# Design review: a minibinder for a HIT domain-containing protein

The target was a HIT domain-containing protein, or possibly one domain of it, from an unclassified Chloroflexota bacterium.

Target sequence: MMTQLIACPICAWSPDNPVYVLLYETDTWRVVLAPNQALVGRCILHLKRHCADLADLTADEVFDWLAVIKVMENALRTAFDATLFNVSCYMNHAYRENPPNPHIHWWFVPRYNHAVELQDWTFEDPEFGNPYRHDLLLEAPQALHQEIGARIRLALEDSRTRQNK

Starting binder: MAEYYRKKGLSDEDMQRVEEAQEMYRRGQRKAARRILRELLLGEDDPLYKARRRRDEDDDDDDFDPFDD

Predicted starting complex, target first:
């Protein structure tokens, strides 16, 4: 019997995940806060359905993706005055497995032309204007990670209130 | 590394250790670098520390993250 049942860690995500914490979701996508916060608010937008190729997205998933992007850009602008967003679908690490089992997800990475101050931390983006460094690591301590998430959630609630009026 | 992030109250010596660990990370010494960063910036009760400690038992698994590409 083949081991084609290699677990997909993205499919296996649950609300109990202590590392990738839920920020927002729709019928088809989830947004989770990443542990690496060297660029503040860095999150992942992953498809709920296991699908390996962007070309296989349904029309509903594509339109819903755009709606999520609009919501998240507004939330990150509100929470942190984010300047720019780099949005990328890579899936490279899935190909370290044999056979590979990729699952569509987008890195959603805010960029800043100014400093961001949170609790006792100061963040800057000295590469602004250029691609960000993929080898820059800050595994955010829980207090910082929770504060980042709380600010984003507050911004998401404010956006929903304005839209419903 | 101070130009990317700084923590108030971290001594100059500890911030230098953070910068050295980040350079180790860039050079591919990622398991060792993350261990140093966790020691400096996280506590043993931190959920990320616990999650990453389980992964450290694998030889090449320090940088593996199914979301991270």
């Amino acid at each position: 019997m083949m081991t084609q049942l290699i677990a997909c860690p993205i499919c296996a995500w649950s609300p109990d995940n202590p590392v990738y914490v839920l920020l927002y979701e729709t019928d088809t996508w989830r947004v989770v806060l990443a542990p690496n916060q060297a660029l503040v608010g860095r999150c992942i937008l992953h498809l709920k359905r296991h699908c390996a190729d962007l070309a296989d997205l349904t029309a509903d998933e594509v339109f819903d993706w755009l709606a999520v992007i609009k919501v998240m850009e507004n939330a990150l602008r509100t929470a942190f005055d984010a300047t720019l967003f780099n949005v990328s679908c890579y899936m490279n690490h899935a190909y370290r497995e044999n056979p590979p089992n990729p699952h569509i997800h987008w890195w959603f990475v805010p960029r800043y032309n100014h400093a961001v101050e949170l609790q006792d931390w100061t963040f800057e983006d000295p590469e602004f204007g250029n691609p960000y460094r993929h080898d820059l690591l800050l595994e955010a301590p829980q207090a910082l990670h929770q504060e980042i998430g709380a600010r984003i959630r507050l911004a998401l609630e404010d956006s929903r209130t304005r839209q419903n009026k | 590394m101070a130009e990317y992030y700084r923590k108030k109250g971290l001594s100059d010596e500890d911030m230098q250790r953070v910068e050295e660990a980040q350079e180790m990370y860039r050079r591919g010494q990622r398991k060792a670098a993350r261990r140093i960063l966790r020691e400096l910036l996280l506590g043993e009760d931190d959920p990320l520390y616990k999650a990453r400690r389980r992964r450290d038992e694998d030889d090449d698994d320090d940088d593996f993250d199914p979301f991270d590409d």

The site comprised a target strand around Trp121, a loop from Asp135 to Pro141, and a patch around Tyr20, His93 and Trp107. The binder met these with a short strand, three helices and an acidic tail, respectively.

All structures and binding effects here were computed, and experiments might show something different. Each mutant was built on and compared with the incumbent, the best design up to that point. Edited residues are always the binder's, and their contact partners the target's.

## The helices and the target loop

The first mutant changed Met1 to Glu, Leu37 to Met, Leu48 to Arg and Asp63 to Phe. Met1 had rested on target Leu136, Leu37 on Leu137, and Leu48 on Val19, Pro35 and Glu139, while Asp63 grazed His93. It ranked far lower and could not be placed reliably. Putting charges at two hydrophobic contacts may have been responsible.

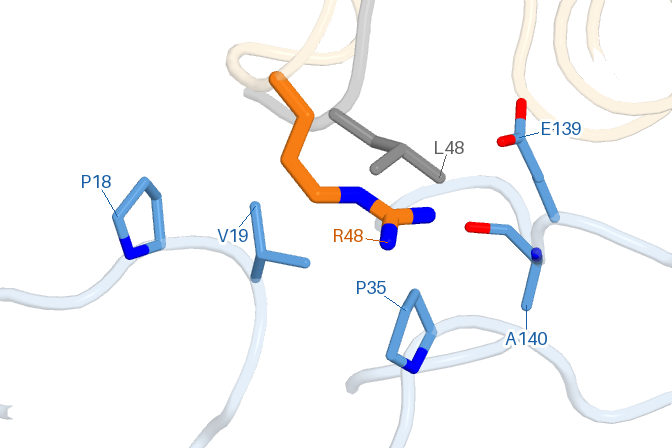
Leu48 to Arg, overlaid on the earlier pose near target Val19, Pro35 and Glu139, with the old side chain gray, the new orange and the target blue. Here and below, any dashes link polar atoms that lie close in one sampled model; some don't hold up in repeat predictions, and the text doesn't count them.

Leu42 to Gly and Arg52 to Tyr altered a contact with target Pro141 and a salt bridge to Glu139, respectively. Computed binding went down sharply, leaving no dependable pose. Glycine offers no side chain for packing and can loosen a helix, a plausible cause.

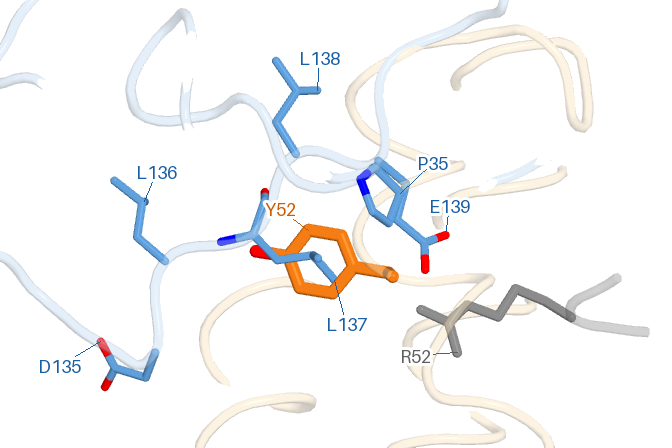
Arg52 to Tyr, overlaid on the earlier pose near target Pro35 and Glu139.

Leu37 to Gln and Leu42 to Met replaced leucines lying against target Leu137 and Pro141. Predicted affinity increased, and this became the incumbent. Met42 kept the Pro141 contact, while Gln37 hydrogen-bonded to the backbone of Leu137 and Glu139. An amide can satisfy backbone groups that leucine cannot, which probably helped, though neither edit was tested alone.

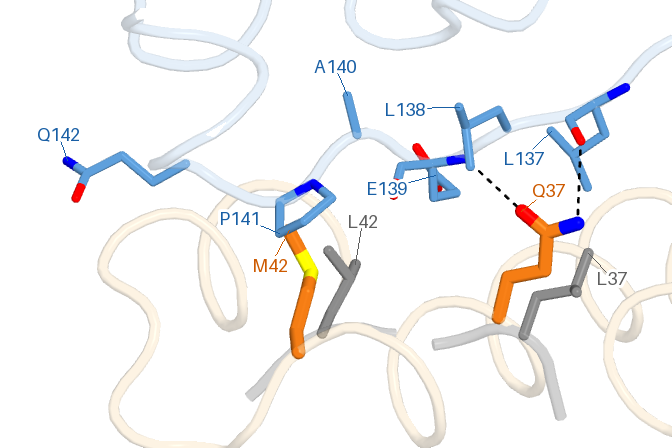
Leu37 to Gln and Leu42 to Met, along target Leu137 through Gln142.

## The loop and the tail patch

Tyr25 to Arg came with Asp69 to Phe. Tyr25 had covered target Asp135, Leu136 and Leu137; Asp69 had bonded to the Asn92 backbone and touched His93. The predicted effect was negative. Arg25 bonded to the Asp135 backbone but left Leu136, and Phe69 reached Tyr90, Tyr132 and His134. These gains perhaps failed to repay the loss of a ring over the loop.

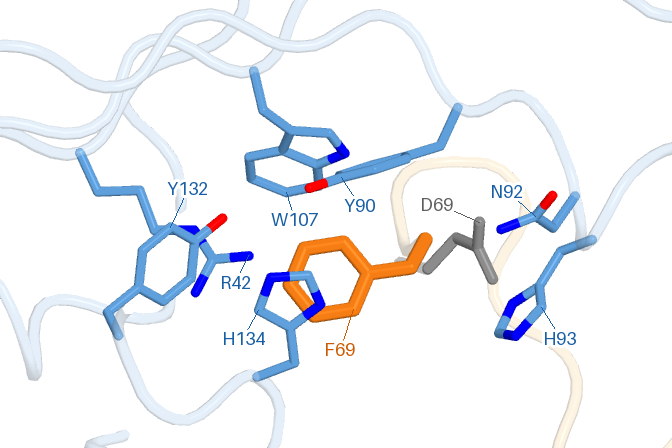
Asp69 to Phe, among target Tyr90, His93, Tyr132 and His134.

Met42, on target Pro141, was next changed to Ile. The mutant ranked lower. Ile42 touched both Glu139 and Pro141, but binder Arg55 lost its salt bridge to Glu139. A beta-branched side chain may fit this helical position less well than flexible methionine.

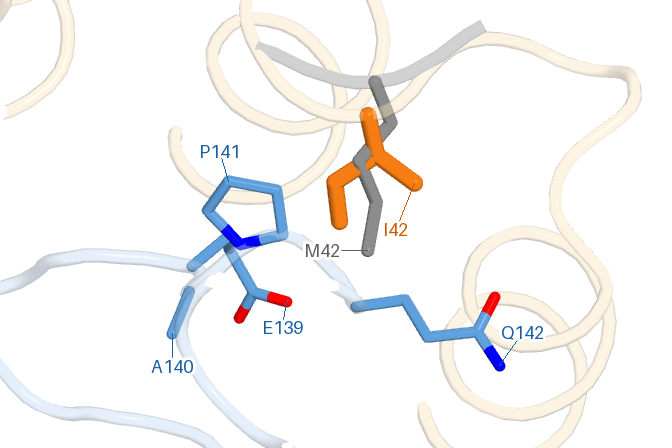
Met42 to Ile, beside target Glu139 and Pro141.

In the tail, Asp65 to Trp accompanied Phe67 to Tyr. Asp65 had hydrogen-bonded to target Tyr20, and Phe67 had lain against Ile10 and Tyr20. Computed binding was essentially unchanged, so the incumbent stayed. Trp65 leaned on Tyr20, and Tyr67 packed more widely and bonded to His46. The contacts did not explain why this brought no gain.

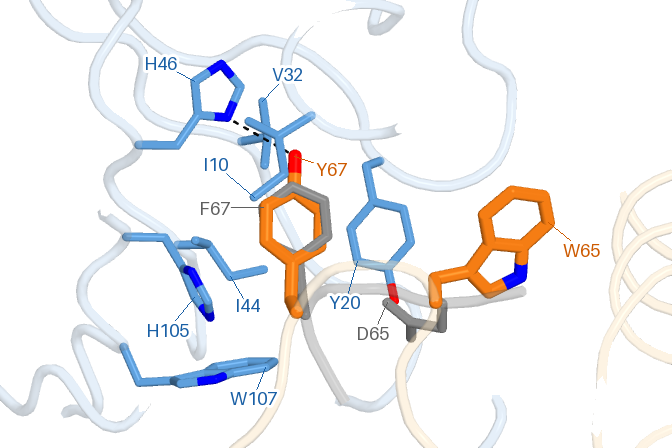
Phe67 to Tyr and Asp65 to Trp, near target Ile10, Tyr20 and His46.

## The target strand and its surroundings

Arg34 to Glu and Leu41 to His changed helix residues that touched target Leu137 and Glu139, and Trp121, respectively. Predicted affinity decreased steeply, and no trustworthy pose emerged. Glu34 may have repelled Glu139, and histidine may have been too polar beside Trp121.

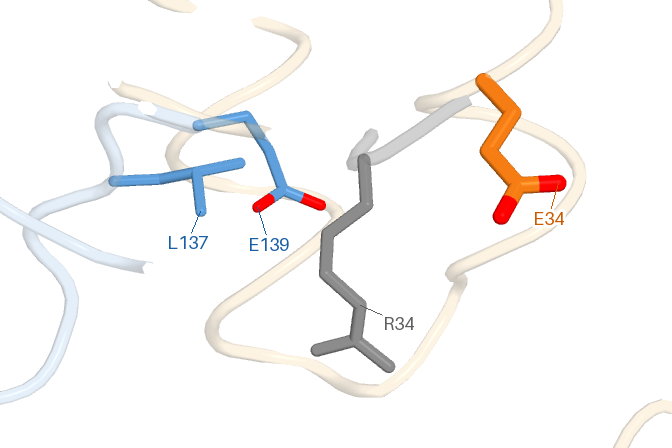
Arg34 to Glu, overlaid on the earlier pose near target Leu137 and Glu139.

Another mutant combined Lys7 to Phe, Leu41 to Phe, Phe67 to Asn and Asp68 to Thr. Lys7 had paired with target Asp120 and, like Leu41, touched Trp121; Phe67 had met Ile10, Tyr20 and Trp107, and Asp68 had met His93. It ranked about level and was not kept. The pose shifted, Phe7 lay against Asp120 and Trp121, Phe41 added Leu138 and Pro141, and both edited tail residues disengaged. Either the new packing offset that loss or those tail contacts mattered little.

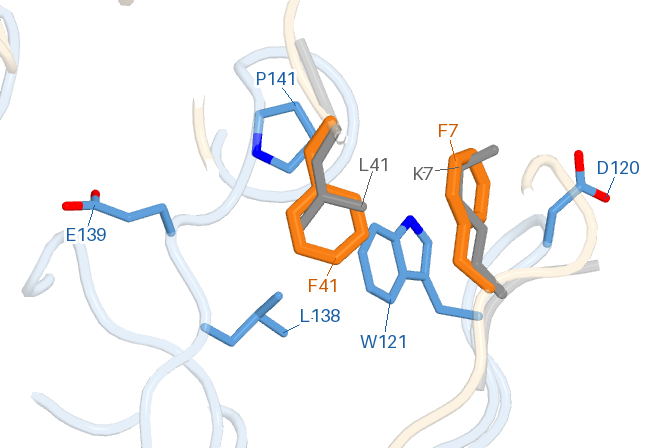
Leu41 to Phe and Lys7 to Phe, around target Asp120, Trp121 and Leu138.

Glu3 to Thr, Lys7 to Pro, Arg52 to Tyr and Asp69 to Asn came together. Glu3 had brushed target Glu124 and Pro126, Lys7 and Arg52 had formed salt bridges with Asp120 and Glu139, and Asp69 had met Asn92 and His93. The predicted effect was positive, and all four were carried forward. Thr3 remained peripheral, Pro7 rested on Trp121, Tyr52 spread across Val19, Pro35 and Glu139, and Asn69 reached Tyr90 and Trp107. Binder Lys8 also gained a salt bridge to Glu117. Better packing may have outweighed the two lost bridges. Tyr52's presence here cast suspicion on Gly42 in the earlier pairing.

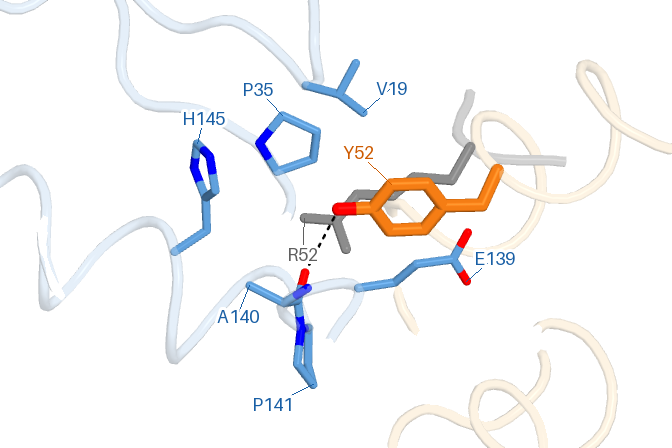
Arg52 to Tyr, near target Val19, Pro35 and Glu139.

Lys8 to Asn and Asp68 to Thr altered the partners of target Glu117 and His93. Computed binding went down. Asn8 kept the backbone hydrogen bond to Asp120 and Thr68 bonded to His93, but the Glu117 salt bridge disappeared, which was the likeliest cost.

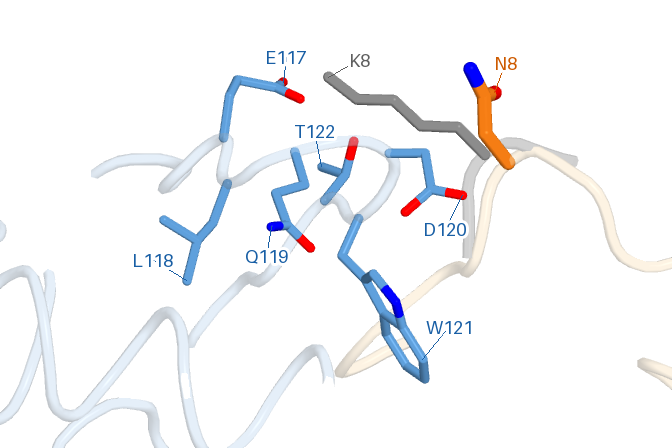
Lys8 to Asn, beside target Glu117 and Asp120.

Next came Pro7 to Trp, Gln22 to Arg, Met42 to Phe and Asp63 to Glu. Pro7 had touched target Trp121, Gln22 had bonded to the backbone of Asp135 and Leu137, Met42 had met Glu139 and Pro141, and Asp63 had skimmed Arg96. The set was predicted to weaken binding. Trp7 added Asp120 and Phe42 added Ala140, but Arg22 made neither backbone bond and binder Lys8 lost Glu117. Those polar losses probably outweighed the added packing.

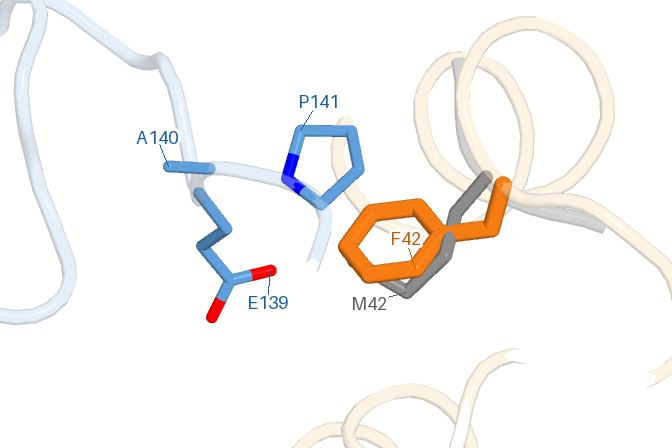
Met42 to Phe, against target Glu139, Ala140 and Pro141.

## The tail and the helical face

Phe64 to Tyr and Pro66 to Ile changed tail residues lying on target His93 and Glu97, and on Pro9, respectively. The predicted effect was neutral, and neither was retained. Tyr64 had no lasting contact, whereas Ile66 added Tyr20, so the changes may have cancelled.

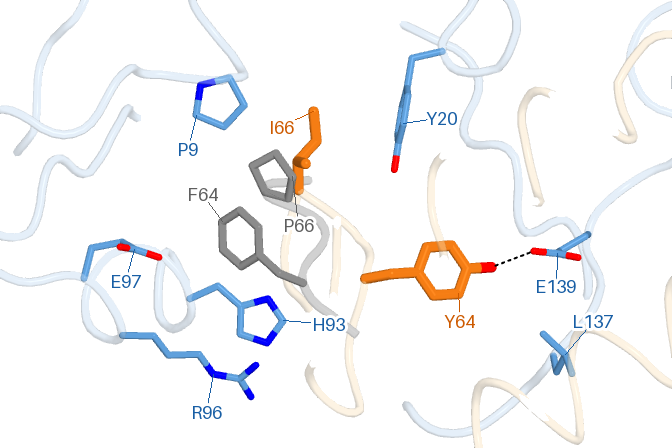
Pro66 to Ile and Phe64 to Tyr, with target Pro9, Tyr20, His93 and Glu97.

Arg6 to Tyr, Tyr25 to Phe, Leu41 to Val and Leu48 to Val followed. Arg6 had paired backbones with target Thr122, Tyr25 had covered Asp135 through Leu137, Leu41 had only brushed Trp121, Leu138 and Pro141, and Leu48 had met Pro18 and Gln142. This mutant ranked far lower, with no reliable placement. Two valines, shorter and less suited to helices than leucine, may have undermined the helical face.

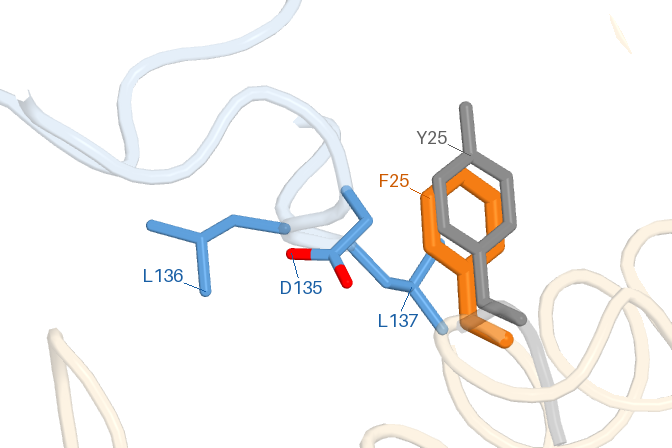
Tyr25 to Phe, beside target Asp135, Leu136 and Leu137.

Tyr25 to Met, Gln37 to Leu, Met42 to Arg and Asp46 to Leu ran along the target loop. Tyr25 had lain over Asp135 through Leu137, and Met42 over Glu139 and Pro141. Gln37 had bonded to the backbone of Leu137 and Glu139, and Asp46 to that of Gln142. The predicted effect was strongly negative, and the pose became uncertain. Leucine side chains cannot make those hydrogen bonds, although the starting design had tolerated Leu37, so other edits probably contributed.

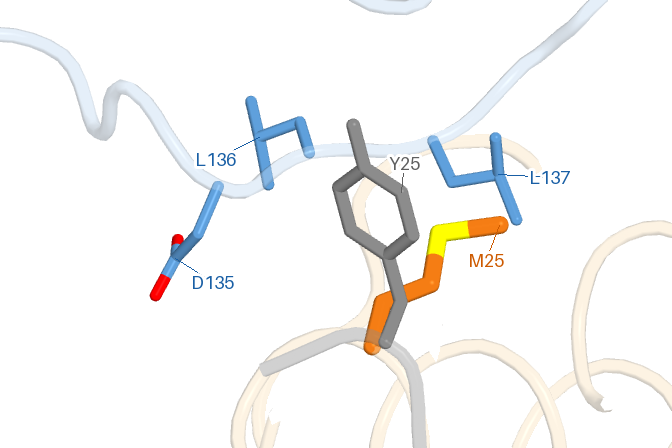
Tyr25 to Met, overlaid on the earlier pose near target Asp135 through Leu137.

Arg38 to His, Pro47 to Ser, Leu48 to Phe and Asp68 to Ser were then combined. Arg38 had formed a salt bridge with target Glu139, Pro47 had touched Gln142, Leu48 had met Pro18 and Gln142, and Asp68 had rested on His93. Computed binding went down greatly. His38 made only a hydrogen bond to Glu139, Ser47 lost contact and Ser68 nearly did, while Phe48 added Val19 and His145. The lost charge pair and disturbed packing around target Leu137 may have dominated.

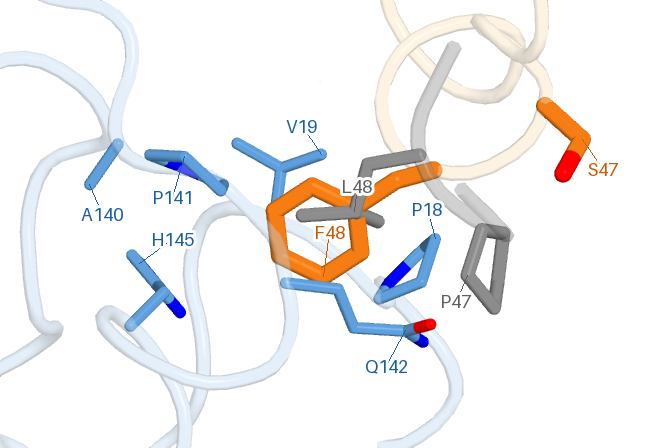
Leu48 to Phe and Pro47 to Ser, near target Pro18, Val19, Gln142 and His145.

## The hydrophobic cluster and its flanks

Tyr5 to Val was paired with Phe67 to Met. Tyr5 had nestled among target Ala38, Trp121, Phe123, Leu137 and Leu138, bonding to the Leu137 backbone; Phe67 had lain against Ile10, Tyr20, Ile44 and His46. Predicted affinity decreased sharply. Val5 kept only Trp121, Phe123 and Leu138, and Met67 met Trp13, Tyr20 and His46. Valine probably underfilled the cluster, though the tail edit could have contributed.

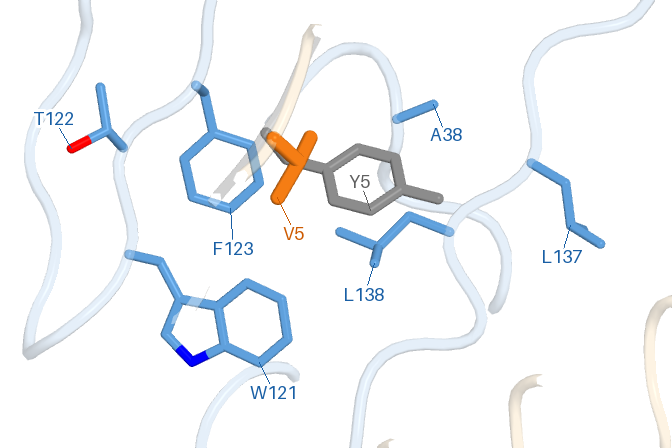
Tyr5 to Val, among target Trp121, Phe123 and Leu138.

Tyr5 to Phe, made alone, removed just the hydroxyl from the residue that filled this cluster and bonded to target Leu137. The mutant ranked higher and became the incumbent. Phe5 touched the same three residues as valine had and also lacked the hydrogen bond. The ring's bulk therefore seemed to matter, while burying a hydroxyl may have cost more than its bond returned.

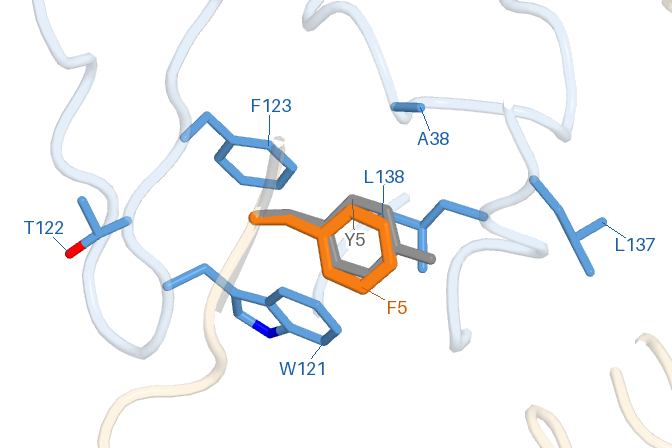
Tyr5 to Phe, among target Trp121, Phe123, Leu137 and Leu138.

Gln22 to Ile, Tyr52 to Asn, Phe67 to His and Asn69 to Phe were made together. Gln22 had bonded to the target Leu137 backbone, Tyr52 had covered Val19, Pro35, Glu139 and Ala140, and Asn69 had bonded to Arg42; Phe67 by then had no stable partner. The combination was predicted to weaken binding greatly. Ile22 touched only Leu136 and Asn52 only Glu139, while the edited tail residues made little or no contact. A looser hold on the loop was the likely reason.

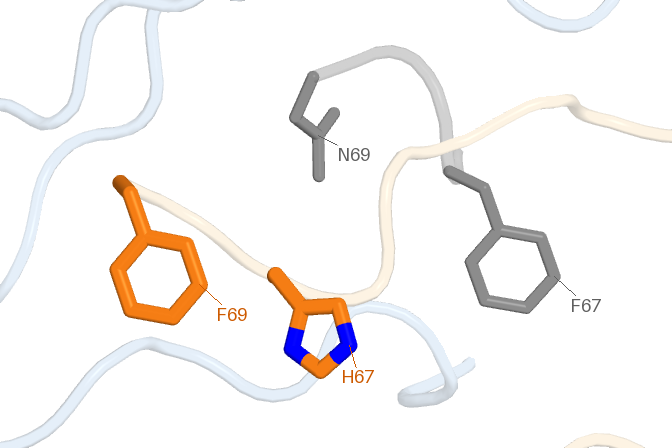
Asn69 to Phe and Phe67 to His, with the old binder overlaid on the new pose and no target residue near enough to draw.

## The whole interface

The best design overall was the Tyr5 to Phe mutant, which also carried Glu3 to Thr, Lys7 to Pro, Leu37 to Gln, Leu42 to Met, Arg52 to Tyr and Asp69 to Asn. It ranked far higher than the start, with a confidently predicted interface.

Final binder: MATYFRPKGLSDEDMQRVEEAQEMYRRGQRKAARRIQRELLMGEDDPLYKAYRRRDEDDDDDDFDPFDN

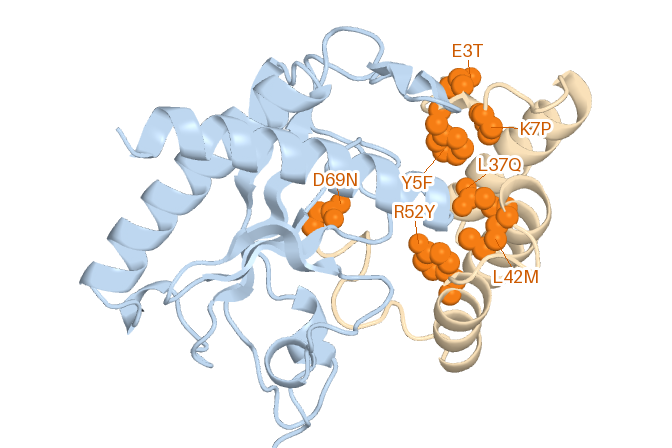
The final complex, with the target pale blue, the binder pale orange and side chains that differ from the start as orange spheres.

The predictions favored a binder strand paired with the target backbone from Asp120 to Glu124, with Phe5 in the hydrophobic cluster and a positive Lys8 near target Glu117. Along the loop, they favored amides at binder positions 22 and 37 for backbone hydrogen bonds, tyrosines at 25 and 52 for broad packing, flexible methionine at 42, leucine at 48, and arginines at 34 and 38 facing target Glu139. Only the preferences at 5 and 42 were tested by single edits.

They disfavored isoleucine at 42 and combinations that shrank position 5, removed hydrogen bonds to the loop, put charge on hydrophobic contacts or placed an acid at 34. The tail's contacts varied between models, and edits confined to it brought no predicted gain.